Interviewer: The surface in question lies on the chemotaxis protein CheW from a Gemmatimonadota bacterium, where a nanobody covers several strands, neighboring loops and a helix near the C-terminus. Numbering is sequential along each chain, with no antibody scheme.

The target: MDDKRESMEKTLEEREELELGVEFEEESIQFVIVTLAEQWCAFYGSAVTSIATVETITPIPGTPDYLLGVMYYQGRVESVLDIKSILGIRDSAITGKSRVAITLSGEVQSGILVDTVEDVVDLPERKIFAPLHTMEQAKKEFVTGEIEYRERNVVILDLAKIFERVLKQEDRGA

The starting nanobody: QVQLVESGGGLVQPGRSLRLSCAASGYTYGILIMAWYRQAPGKQRELVASIFYNGNTYYADSVKGRFTISRDNGKNTVYLQMNSLKPEDTAVYYCNVIFLAYWGQGTQVTVSS

Structure prediction before any mutation:
């Protein structure tokens, strides 16, 4: 019987896998895919420490509308931001699908209210594109790039710039 | 650069008092909420008390009536007066402020005979 033929076929399959493996050895970057109203957005996965359900949010009087307040999360008083207005995105209601992404950039940690969490994906760097030229200038400040997810354009949020805007506004509001 | 410096910990007998302080510096913005947390060996960090810029306070059930949080907004300093200390209050105590991602070294409180 033809044992050498079967062994050769396994070797060819292994060689094809190695060639594809070389292509798949590209560094991958993780993203958390979310929605803010109709806008598809992403956080770098490295910036998201956890995803929480929306708990009772206690408002802080006299603060800008994008600071919804605070919630108690895993033993910590956590701020909750609604960043839609900062991004020029229309308002949306909190629903049972809403989540709070606990995010981190530099020295700053905050929860960000999102309308849904759709997926966590790994993409090679070559699939990260510059923001579209037609994007509004104010929005471009808060976006580092774009990716494609299931034939949708998804904007990658710049948490450092978002938090910088939030903290400067809180200083004036306090 | 933001800095938090906790102080006032020590070894005390049950029933005694300690006053913790935390000075916050390097801020370029107002501090809306300051809080004390504690972490005992082998346990998760837990919220002890918090205070809003307007004076509103919260206390964990385990410390209500015994601990008092206060703040001096002019100095960005938060205090924790701990009365009637019990062995179960033994922990490292940390202060924190809203939006700050990291923790300081904390201050050790040990309540033992």

How do they meet?

Designer: All structures and binding outcomes here are computed, not measured. The binder's F99, in CDR3, sits among target S79, L81, V108, S110, V166 and L167, its backbone hydrogen-bonding to Q109. The binder's framework covers target Y72, R76 and V77, while CDR1 and CDR2 reach target I60.

Interviewer: What does T28Y+G30N+F99W do?

Designer: It is predicted to impair binding. The larger W99 reaches target L67 and E170 but leaves L81 and S110. In CDR1, position 30 loses its backbone hydrogen bond to target D171, and Y28 finds no steady partner.

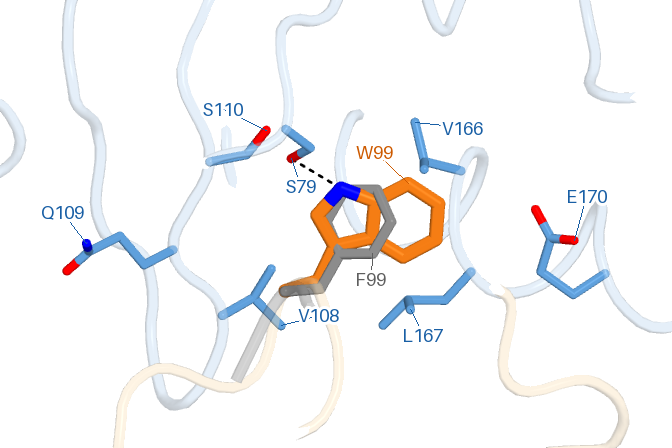
F99W beside target S79, V108, L167 and E170, with the old side chain gray, the new one orange and target residues blue. These views use one predicted model apiece and draw its polar contacts as dashes; only those that persist from model to model count as bonds in the text.

Interviewer: And F52Y+Y53W+A101K?

Designer: That variant ranks lower. K101 adds packing against target L104, but in CDR2, position 52 trades target I60 for T63 and P64, and position 53 loses its hydrogen bond to the target's P61 backbone.

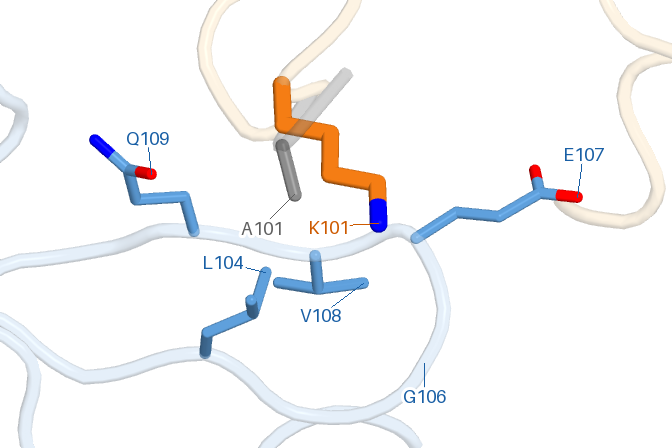
A101K with target L104, E107 and Q109.

Interviewer: What about L32R alone?

Designer: A predicted loss. The CDR1 leucine rests on target I60 and T63, whereas arginine only grazes L167. The binder shifts and gives up framework contacts with target Y72, R76 and V77, suggesting that a long, charged side chain fits poorly here.

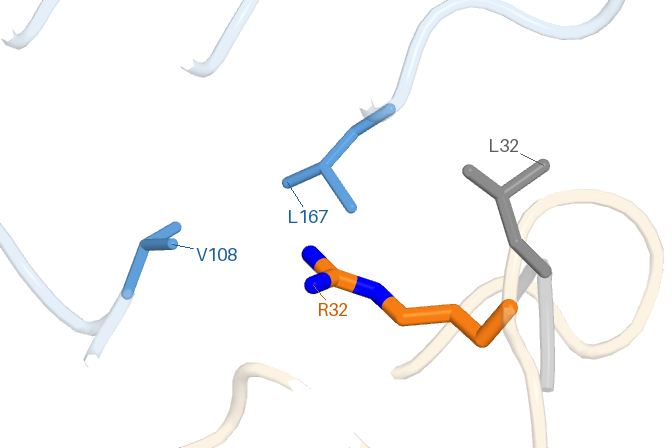
L32R near target V108 and L167, with the old binder laid onto the new pose.

Interviewer: How does A101F fare?

Designer: It is predicted to be strongly deleterious, with no reliable binding pose. A101 lies against target E107, backbone bonded to backbone, and a ring may be too bulky for that close approach.

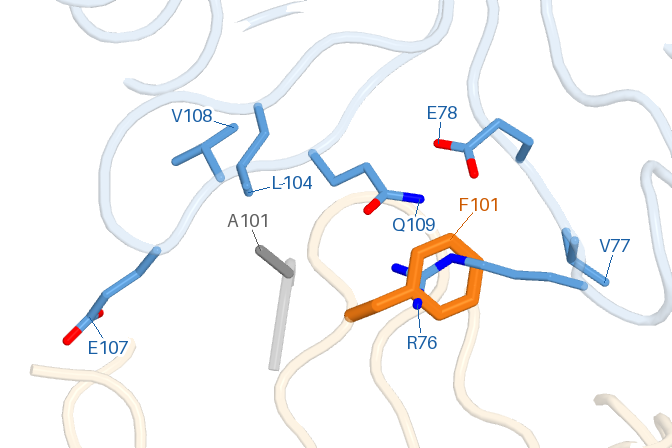
A101F overlaid on the earlier pose, near target R76, L104 and E107.

Interviewer: And I33K+F52A+N96H?

Designer: A large predicted loss, leaving the binder's placement uncertain. I33 and F52 both cover target I60, and N96 hydrogen-bonds to target R76. Adding charge and removing a ring beside a hydrophobic residue could both hurt, but no mutation is isolated.

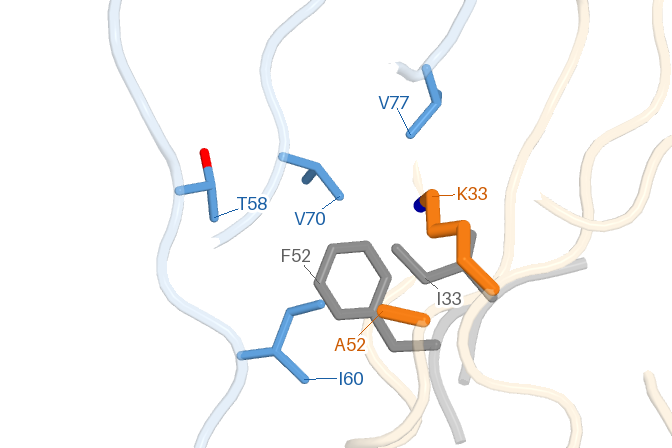
I33K+F52A overlaid on the earlier pose, near target T58, I60 and V70.

Interviewer: What happens with Y53G+F99H?

Designer: Affinity is expected to fall. H99 hydrogen-bonds to target S79 and E170 but no longer packs against L81, V108 or S110, and G53 loses the bond to target P61. The new polar contacts apparently cannot repay those losses.

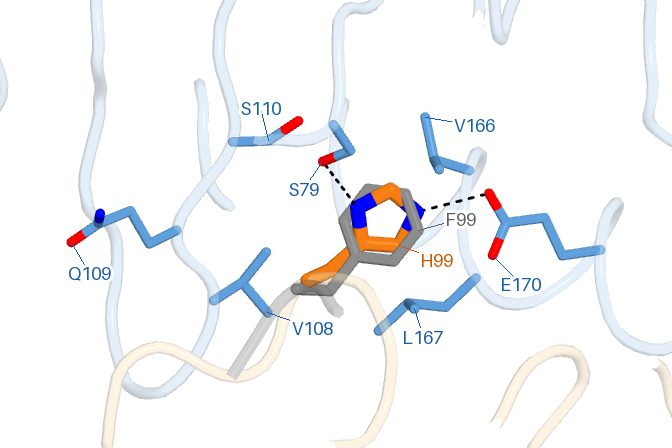
F99H with target S79, V108, V166 and E170.

Interviewer: Take I33V+F99P.

Designer: It ranks far lower, without a dependable pose. Valine shortens the side chain touching target I60. Proline removes both the aromatic ring and the backbone NH available for pairing with target Q109, probably the heavier cost.

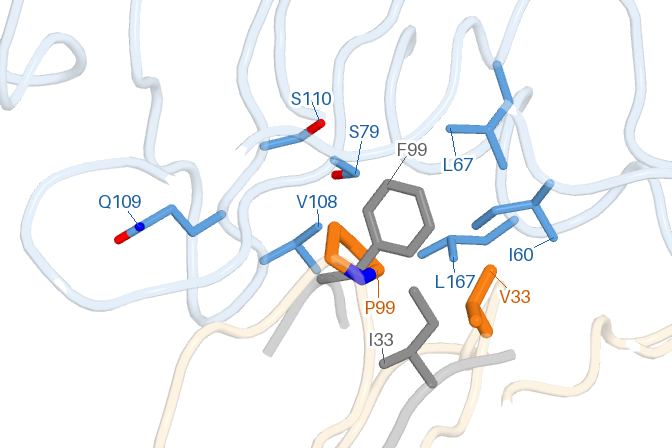
I33V+F99P near target I60, S79 and Q109.

Interviewer: How about Y29N+F99S?

Designer: Binding is predicted to suffer badly, and no trustworthy complex emerges. Y29 lies on target L167 and D171, and F99 also touches L167. Small polar replacements would leave that hydrophobic part of the helix poorly covered.

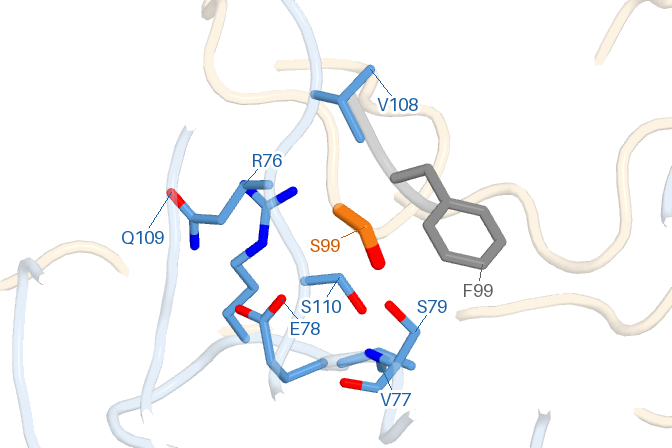
F99S overlaid on the earlier pose, near target S79, V108 and S110.

Interviewer: And F99N+Y102S?

Designer: This is expected to reduce affinity sharply, with the pose unresolved. Asparagine is a poor chemical match for the largely nonpolar pocket around F99, and serine lacks the ring that Y102 lays against target E107.

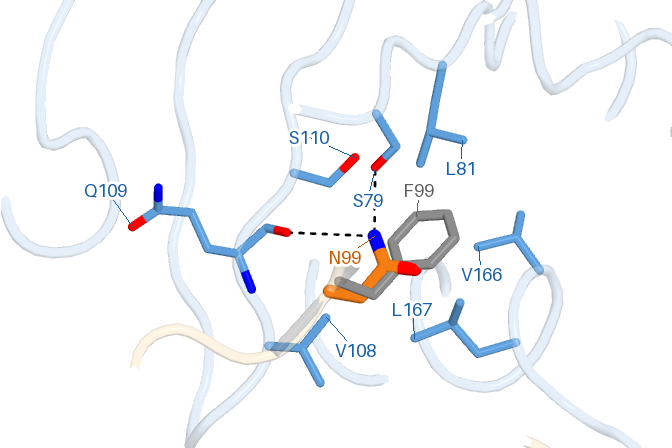
F99N among target L81, V108, V166 and L167.

Interviewer: What of F52D+F99I?

Designer: It ranks lower and has no convincing pose. Isoleucine stays hydrophobic but lacks phenylalanine's flat shape, while aspartate brings charge to the position facing target I60. Either could be responsible.

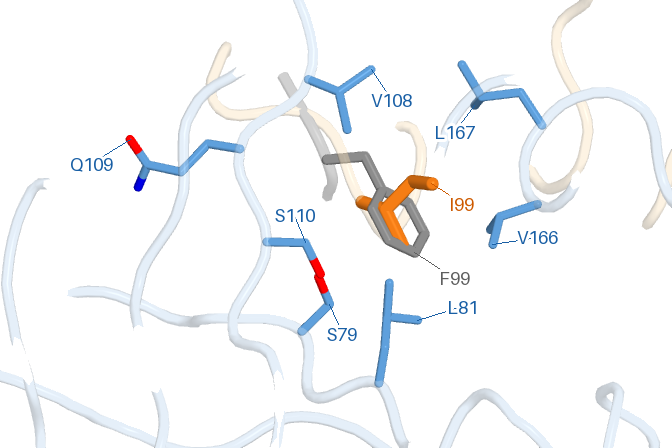
F99I among target S79, L81, V108 and L167.

Interviewer: What does I31S+L32Q do?

Designer: It is predicted to improve binding and becomes the best design so far. Position 31 has no steady contact either way. Q32 still touches target I60 but leaves T63, binder F52 gains target T58, and binder Y53 loses its bond to P61. These contacts don't clearly explain the gain.

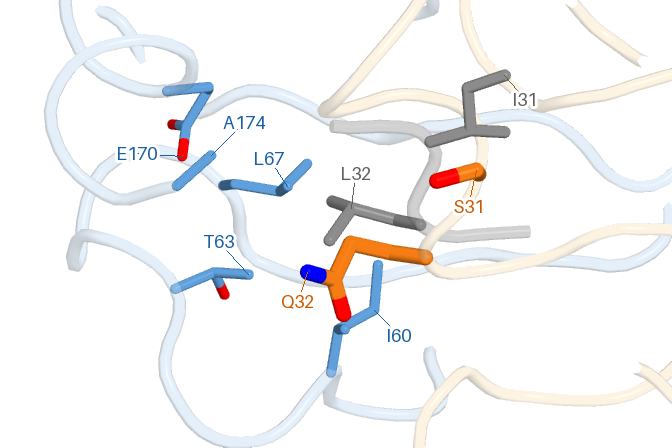
I31S+L32Q near target I60, T63 and E170.

Interviewer: On that new background, N96W?

Designer: A predicted loss. Tryptophan packs against target V77 but gives up the hydrogen bond to R76. Binder L100 and W103 also lose R76, and binder I33 loses target V70, so the added bulk seems to unsettle its neighbors.

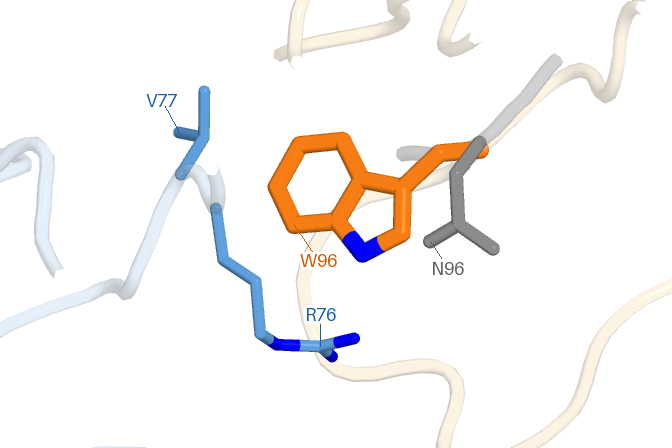
N96W beside target R76 and V77.

Interviewer: And I33R?

Designer: It is predicted to impair binding severely, and no pose is credible. I33 now sits against target I60 and V70, hydrophobic residues that offer nothing to balance arginine's charge.

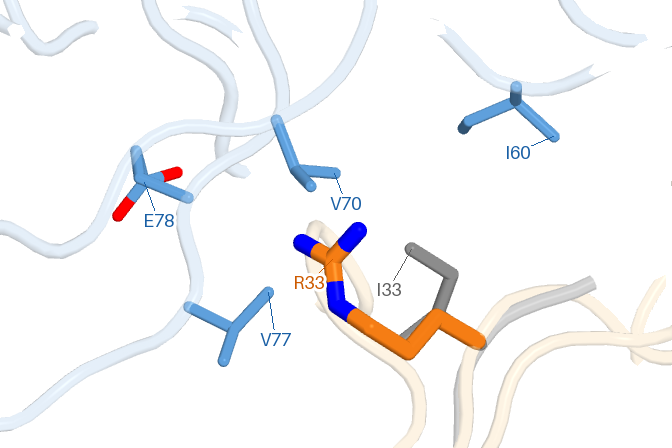
I33R overlaid on the earlier pose, near target I60, V70 and V77.

Interviewer: How does Y29F+N96Q+L100T compare?

Designer: It ranks far lower, with no settled placement. Y29, now against target L67 and E170, loses its hydroxyl. N96 and the L100 backbone both bond to target R76, so lengthening one and adding a beta branch to the other may disturb that arrangement.

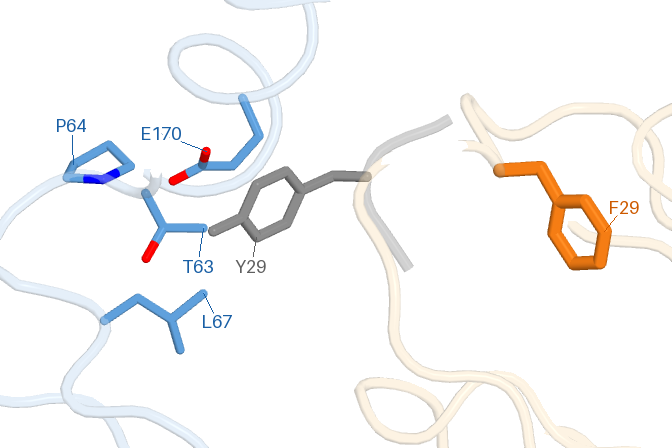
Y29F overlaid on the earlier pose, near target T63, L67 and E170.

Interviewer: What about L100Q alone?

Designer: A predicted gain, so it joins the best design so far. Both residues bond to target R76 through the backbone, leaving the improvement unexplained by contacts. Glutamine may simply suit the charged surroundings better.

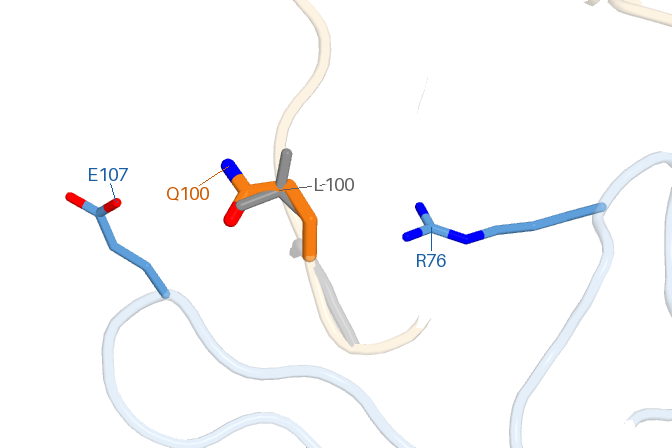
L100Q with target R76 and E107.

Interviewer: And Q32F+I98G+Q100L?

Designer: It is predicted to be strongly deleterious, and the pose is in doubt. Glycine removes I98's packing against target V70 and S79 and may loosen CDR3. Position 32, only brushing target I60, gains bulk, while Q100L undoes a favorable mutation.

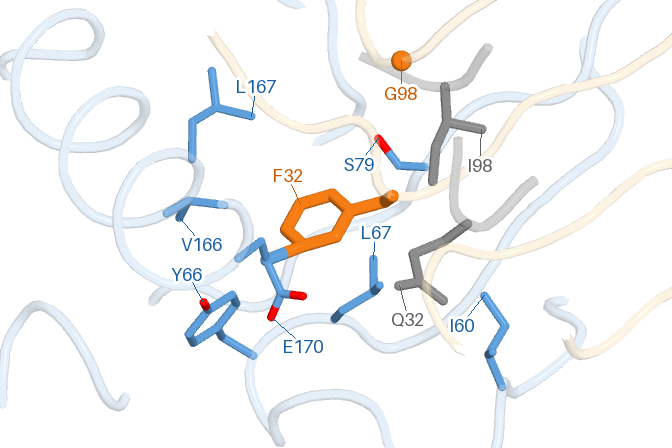
Q32F+I98G near target I60, L67 and S79.

Interviewer: What happens with I33L+Y53Q+Y58N?

Designer: It is expected to enhance affinity, and all three carry forward. L33 keeps target V70 and swaps I60 for V77. Binder Y29 gains packing on target L167, and binder Q32 a hydrogen bond to target E170. Positions 53 and 58 have no steady contact before or after, making leucine a plausible but unproven cause.

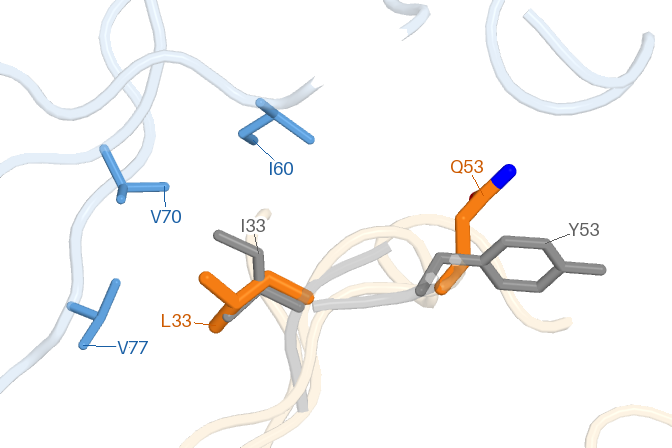
I33L+Y53Q near target I60, V70 and V77.

Interviewer: And I98L+Q100L?

Designer: That ranks lower. Both positions keep their partners, target V70 and S79 for 98 and R76 for 100, though binder Q1 loses target E107. Reversing L100Q could account for the loss, so L98's own effect is unclear.

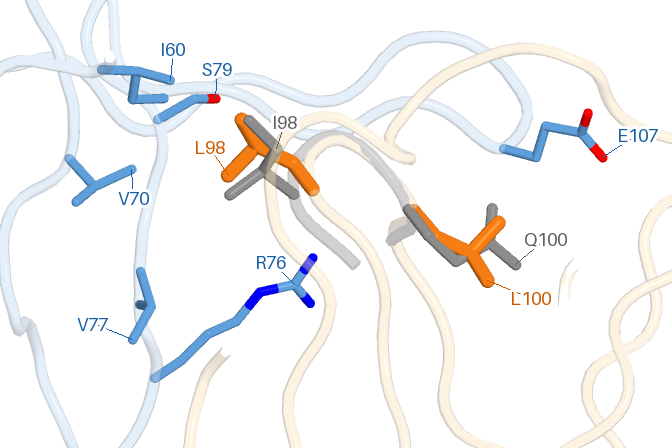
I98L+Q100L with target V70, R76, S79 and E107.

Interviewer: Which design is best overall?

Designer: The one carrying I31S+L32Q+I33L+Y53Q+Y58N+L100Q. It ranks far higher than the start, and its interface is predicted with confidence.

Its sequence: QVQLVESGGGLVQPGRSLRLSCAASGYTYGSQLMAWYRQAPGKQRELVASIFQNGNTNYADSVKGRFTISRDNGKNTVYLQMNSLKPEDTAVYYCNVIFQAYWGQGTQVTVSS

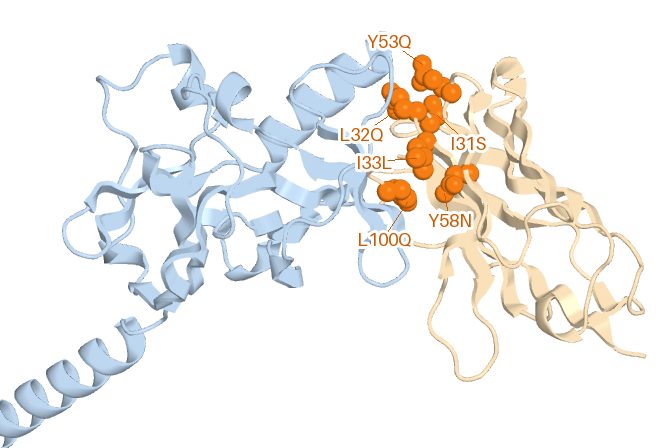
The final complex, with the target pale blue, the binder pale orange and side chains that differ from the start as orange spheres.

Interviewer: So what does this target want from a binder?

Designer: The predictions favor phenylalanine at binder position 99, nestled among target L81, V108, V166 and L167. Every variant replacing it ranks lower, though each carries other mutations too. Around it, CDR3 makes backbone hydrogen bonds to target R76, E107 and Q109, with a small residue preferred at 101 and glutamine over leucine at 100.

They also favor hydrophobic cover for the target's I60, V70 and V77 patch, supplied by binder L33, F52 and I98, with framework Y37, L47 and W103 resting on target Y72, R76 and V77. At the target's helix, binder Y29 covers L167 and a neutral, polar Q32 bonds to E170. The clearest things to avoid, each predicted to impair binding on its own, are arginine at 32 or 33, tryptophan at 96 and phenylalanine at 101.